# Side-chain requirements of a minibinder against an ADP-ribose pyrophosphatase

The target was the ADP-ribose pyrophosphatase of Anaerotruncus: MAHYEKTIDSKVIYEGKILTLRRDTVELENGNHAAREVIDHPGGVAVLAIDEHEHILFVSQFRYPFGGVMLELPAGKLERGENPQECGVRELSEECGCKADCFVPLAKMYPTCAYDTEIIHIFLATGLHQSRQHLDEDEFLTVRRIPVEKAVQMVLDGEIPDAKTQLGILKYDTLRRRGNQN

The starting design was a 65-residue minibinder: GAEEIREVLRTARIRMRIAIPLFAQSLEQGDDPESKAEDMAEFQKMLARMKKRIEELERELAALQ

The site on the target comprised a strand surface including D101 to L106, an acidic edge from D51 to E54, and a helical flank from Y172 to N180. Binder helix 1 reached all three regions, while helix 2 lay mainly against the strand surface. All structures and binding effects described here were predictions; no binder was made or assayed.

Each candidate carried one or more replacements and was compared with the reference, the best design up to that point.

## The helical flank and the strand surface

The first candidate, I14L+M50D, was predicted to bind worse than the starting design. Binder I14, on helix 1, had rested against target R176 and N180, and binder M50, on helix 2, against target C102. The candidate could not be placed reliably on the target, so its contacts were unknown. A carboxylate in place of methionine may have been costly to desolvate, but neither replacement could be blamed individually.

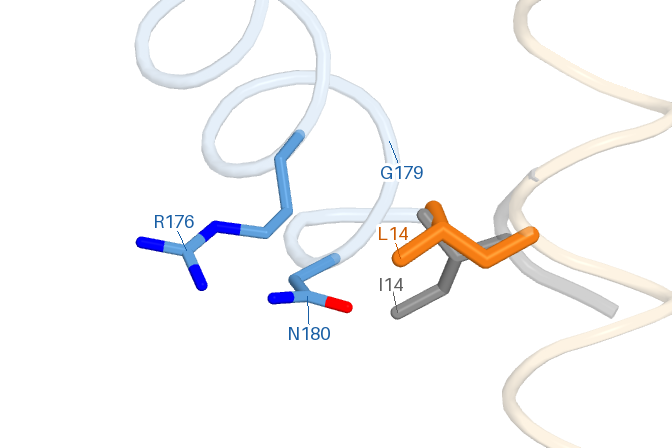
The I14L replacement, with the old side chain in gray, the new one in orange, and target R176, G179 and N180 in blue. Only one of the repeated predictions is pictured each time, with dashes for its possible hydrogen bonds; a bond that most other predictions lack is treated as absent in the text.

R10Q+A19V+M46Q outperformed the starting design in silico and became the reference. Binder Q46 kept methionine's contacts with target C102 and F103, gave up V104, and formed a hydrogen bond to the F103 backbone. An amide can satisfy exposed backbone groups on a strand, which may have helped. However, binder V19 also reached target C102, binder L22 gained target V104, and position 10 lost a marginal contact with target N180, so the source of the gain was uncertain.

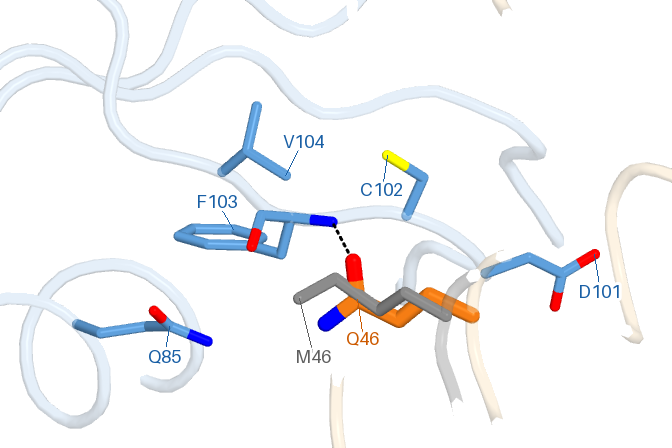
M46Q beside target Q85 and D101 to V104.

For I14D+R15K+Q46L, the predicted effect was negative. Binder D14 lost the isoleucine's contacts with target R176 and N180. Binder K15 hydrogen-bonded to the backbone of target I50 and D51, but lacked arginine's salt bridge to target E54 and hydrogen bond to Y172. Binder L46, having no polar side-chain group, gave up the bond to target F103. Any of these losses could have contributed, and the candidate was dropped.

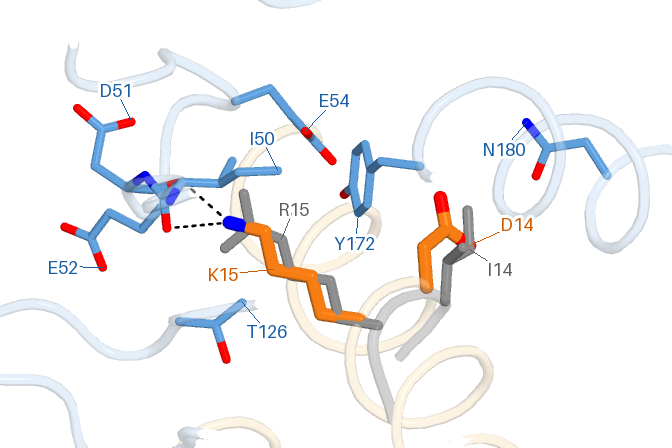
R15K and I14D with target residues including I50, D51, E54, Y172 and N180.

With P21E alone, the design was predicted to bind far more tightly, and the replacement was carried forward. Proline had made no stable contact, whereas binder E21 formed a salt bridge with target R178. Nearby, binder R17 moved its hydrogen bond from the backbone of target G179 to that of L175, and binder R15 lost contact with target I50. The new charge pair was a plausible cause, although removing a proline, which lacks the backbone NH needed for helical hydrogen bonding, may also have steadied helix 1.

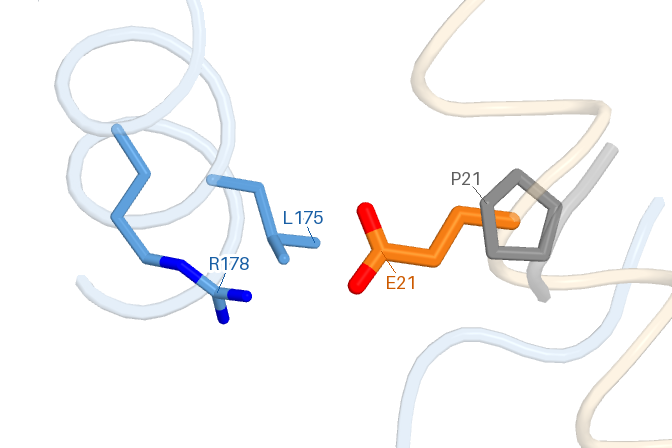
P21E beside target L175 and R178.

## The acidic edge

I14T+R15Q was predicted to bind better and became the next reference. The smaller, more polar T14 of the binder still lay against target R176. Binder Q15 gave up the salt bridge with target E54 and the contact with Y172, but stayed against T126 and hydrogen-bonded to the D51 backbone. Binder T11 also gained target E52, and binder R17 bonded to the backbone of target R176. In this combination, a positive charge at position 15 appeared dispensable despite the acidic surroundings.

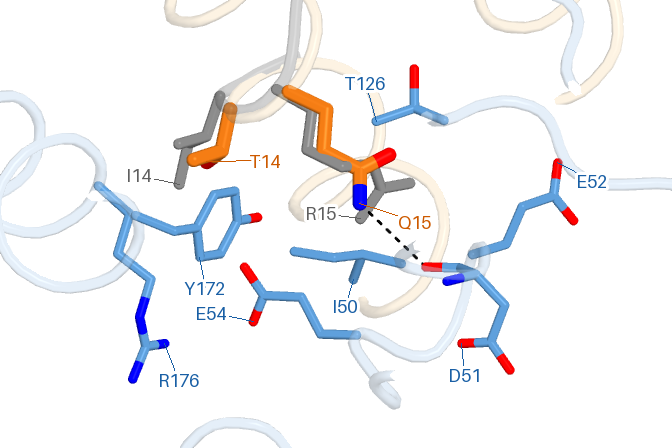
R15Q and I14T with target residues including D51, E54, T126, Y172 and R176.

V8H underperformed in silico and was not retained. Like valine, binder H8 touched target E52, and it added packing and a hydrogen bond to target H53. Meanwhile, binder R53 lost its salt bridge with target E52. The bulkier ring may have disturbed that charge pair at a cost greater than its own contacts repaid.

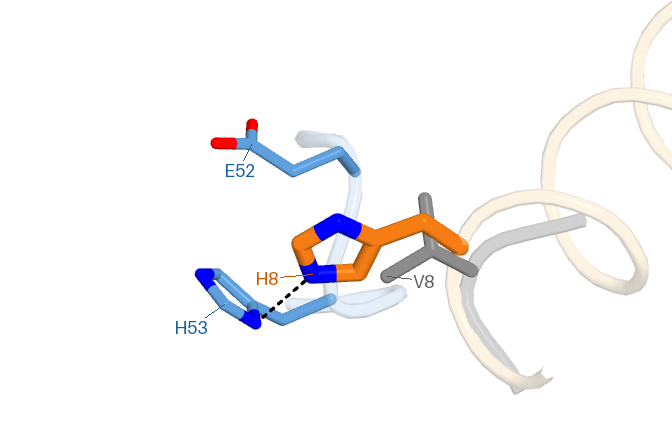
V8H beside target E52 and H53.

Q15L+E21I left predicted binding about the same, and the reference stood. Binder L15 exchanged glutamine's contacts with target D51 and T126 for nonpolar packing against target I50 and Y172. Binder I21 lost the salt bridge to target R178 and found no other stable partner. Given the earlier effect of P21E, either leucine compensated for that loss or much of the earlier gain had come from removing proline; this pair could not distinguish the two.

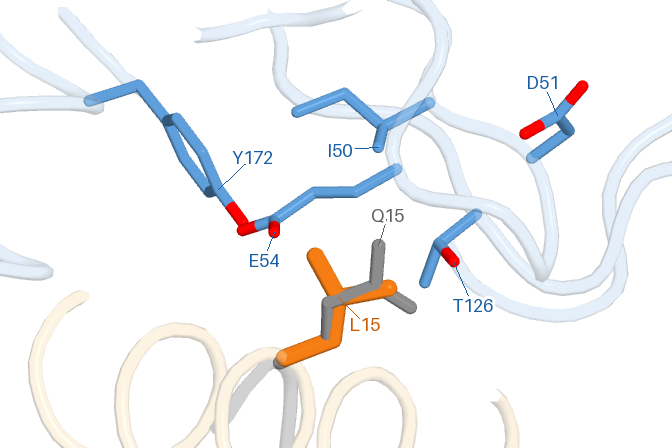
Q15L among target I50, D51, E54, T126 and Y172.

T11I+R49P also performed much like the reference in silico and was set aside. Binder I11 added target H53 to threonine's contacts with E52 and E54. Binder P49 stayed against target D101 but lost the hydrogen bond to its backbone. Extra packing may have offset a proline in helix 2, or both effects may have been small.

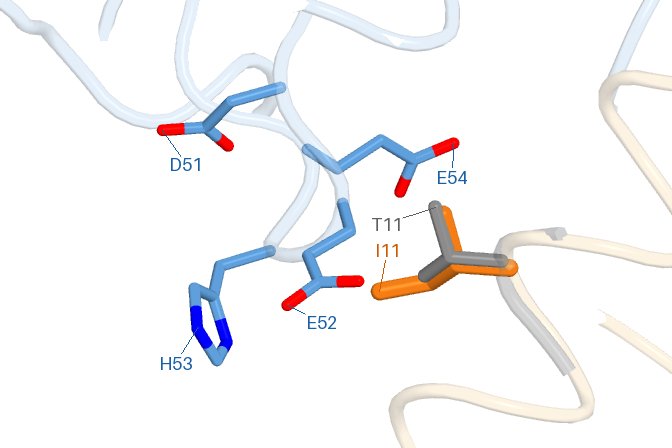
T11I alongside target D51 to E54.

## The periphery and the middle of helix 1

M40L made no appreciable difference to predicted binding and was not kept. Neither side chain at this helix 2 position engaged the target steadily, consistent with the outcome, although binder Q15 picked up a contact with target Y172.

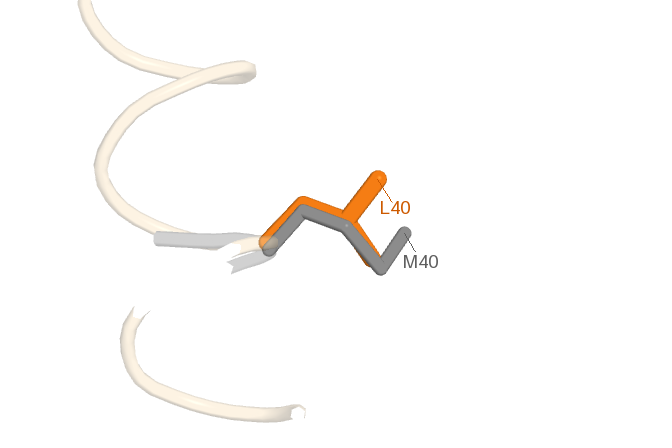
M40L, with no target residue near enough to be drawn.

The predicted effect of F23W+M50L was likewise neutral, leaving the reference unchanged. Binder W23 settled against target V104, which phenylalanine had only grazed, and binder L50 preserved methionine's contact with target C102. Both replacements conserved hydrophobic character, and the larger ring brought no evident benefit in this pairing.

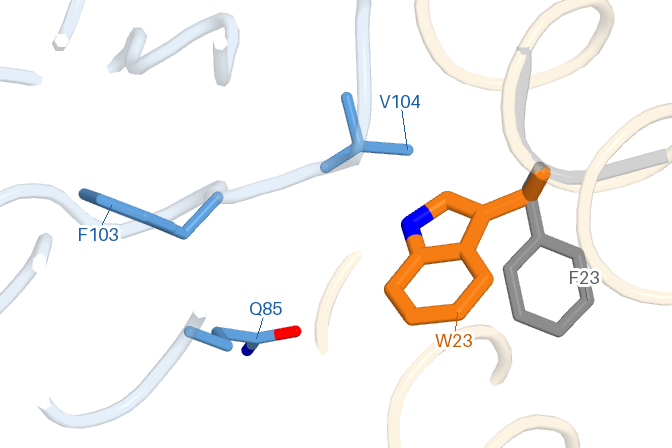
F23W near target Q85, F103 and V104.

The Q15R+I18V candidate was predicted to bind more weakly and was discarded. Binder R15 recovered the salt bridge with target E54 while retaining the contacts with D51 and T126, but binder T11 lost target E52. Binder V18 touched target Y172, L175 and R176, as isoleucine had. Being a carbon smaller, valine may have filled that surface less snugly, although the return of arginine could equally have been responsible.

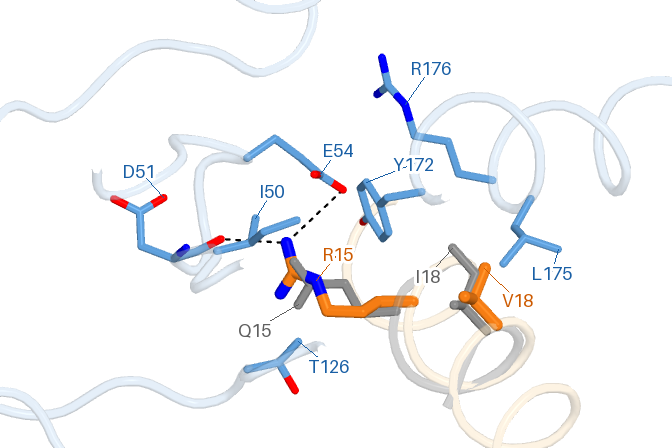
Q15R and I18V with target residues including D51, E54, Y172, L175 and R176.

Q10R, a return to the starting residue, roughly matched the reference in silico, so glutamine stayed. Neither residue held a lasting contact with the target. This suggested that the earlier gain from R10Q+A19V+M46Q had owed little to position 10.

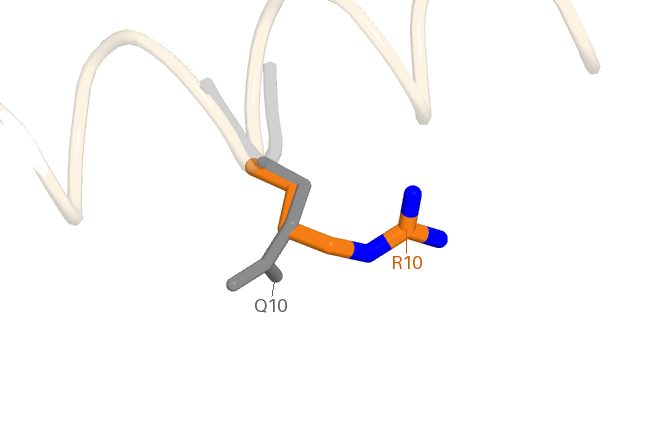
Q10R, with no target residue within drawing distance.

## The patch around target V104 and the E52 loop

V19A+L27Y was predicted to bind more tightly and took over as the reference. Binder V19 had pressed against target V104, whereas alanine only brushed C102 and V104; position 27 made no stable contact before or after. Elsewhere, binder F43 gained target V104, binder Q15 gained target Y172, and binder R49 formed a salt bridge with target D101. A smaller residue at 19 may have let both helices seat more closely, though an indirect effect of binder Y27 remained possible. On that reading, the earlier candidate containing A19V had improved through its other replacements.

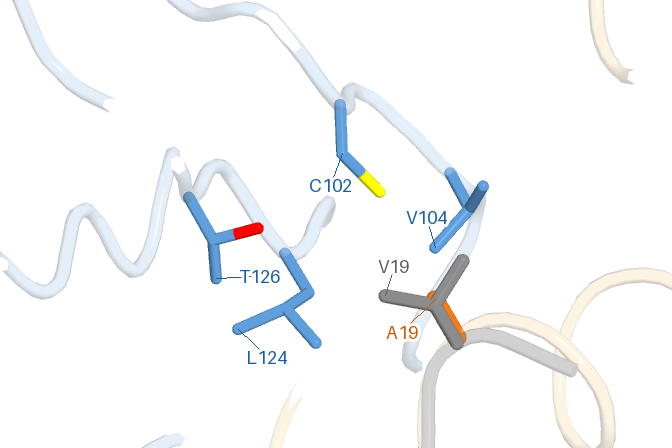
V19A facing target C102, V104, L124 and T126.

V8G+A19V underperformed this reference in silico and was rejected. Binder G8 lost valine's contact with target E52. Binder V19 again met target V104, and the contacts just gained by binder Q15, F43 and R49 disappeared, although Q15 bonded to target E54 and binder R17 touched target G179. This reversal supported the idea of crowding at position 19, but glycine, which also tends to destabilize helices, could have shared the cost.

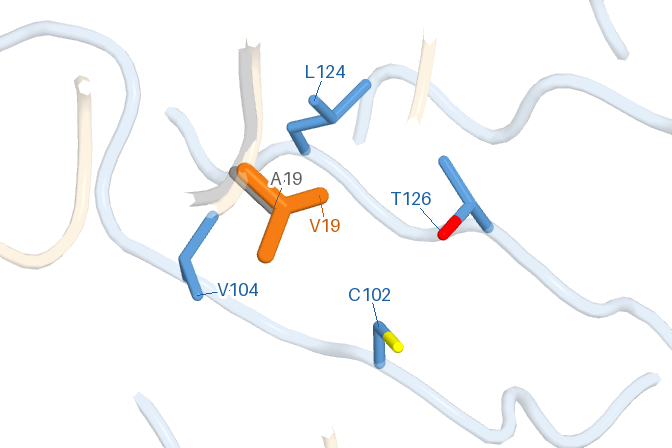
A19V facing target C102, V104, L124 and T126.

For V8S+L22I, the predicted effect was strongly negative. Binder S8 only skimmed target E52 and H53, where valine had rested on E52. Binder I22 kept target V104, L106 and L124 but no longer reached L175, and binder Q15 lost target Y172. Leucine branches farther from the backbone than isoleucine and may therefore have better spanned the gap between strands and helix. Its role could not be separated from the loss at position 8.

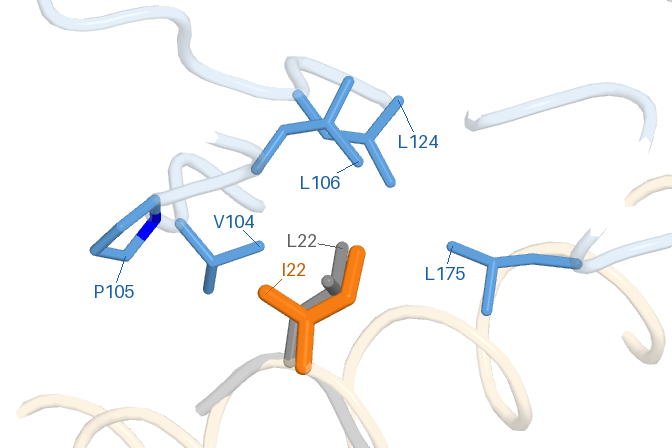
L22I among target V104, P105, L106, L124 and L175.

## The interface as a whole

The best design carried R10Q+I14T+R15Q+P21E+L27Y+M46Q and was predicted to bind far better than the starting design, with a confidently modelled interface.

Its sequence was: GAEEIREVLQTARTQMRIAIELFAQSYEQGDDPESKAEDMAEFQKQLARMKKRIEELERELAALQ

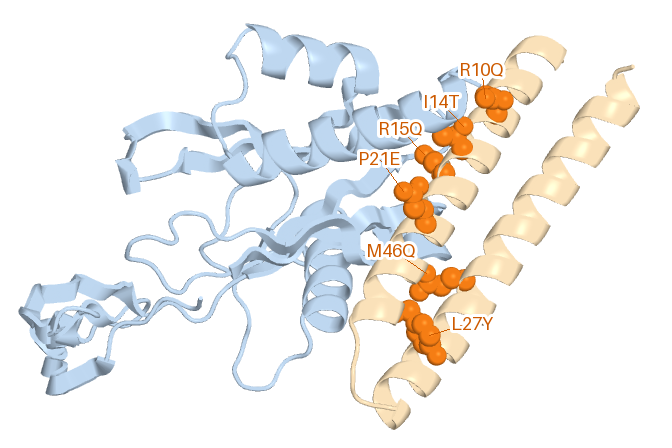
The final complex, with the target in pale blue, the binder in pale orange, and side chains that differ from the start as orange spheres.

The predictions favored a hydrophobic center, with binder I18 against target Y172, L175 and R176, binder L22 linking the strand surface to target L175, and binder F43 and M50 covering target V104 and C102, respectively. Alanine appeared preferable at binder position 19, although it was never varied alone.

Around that center, the clearest preference was for glutamate over proline at binder position 21, opposite target R178. The favored design also placed binder T14 against target R176 and used Q15, R17 and Q46 for hydrogen bonds to the target backbone. Binder R49 and R53 paired with target D101 and E52, and a compact valine at binder position 8 rested on that same glutamate.

The predictions argued against histidine at binder position 8 and proline at 21. Less certainly, because they came in combinations, they disfavored glycine or serine at 8, aspartate at 14 or 50, a basic residue at 15, valine at 18, isoleucine at 22 and leucine at 14 or 46. Added contacts did not reliably improve predicted binding, and were best judged alongside what the neighboring residues lost.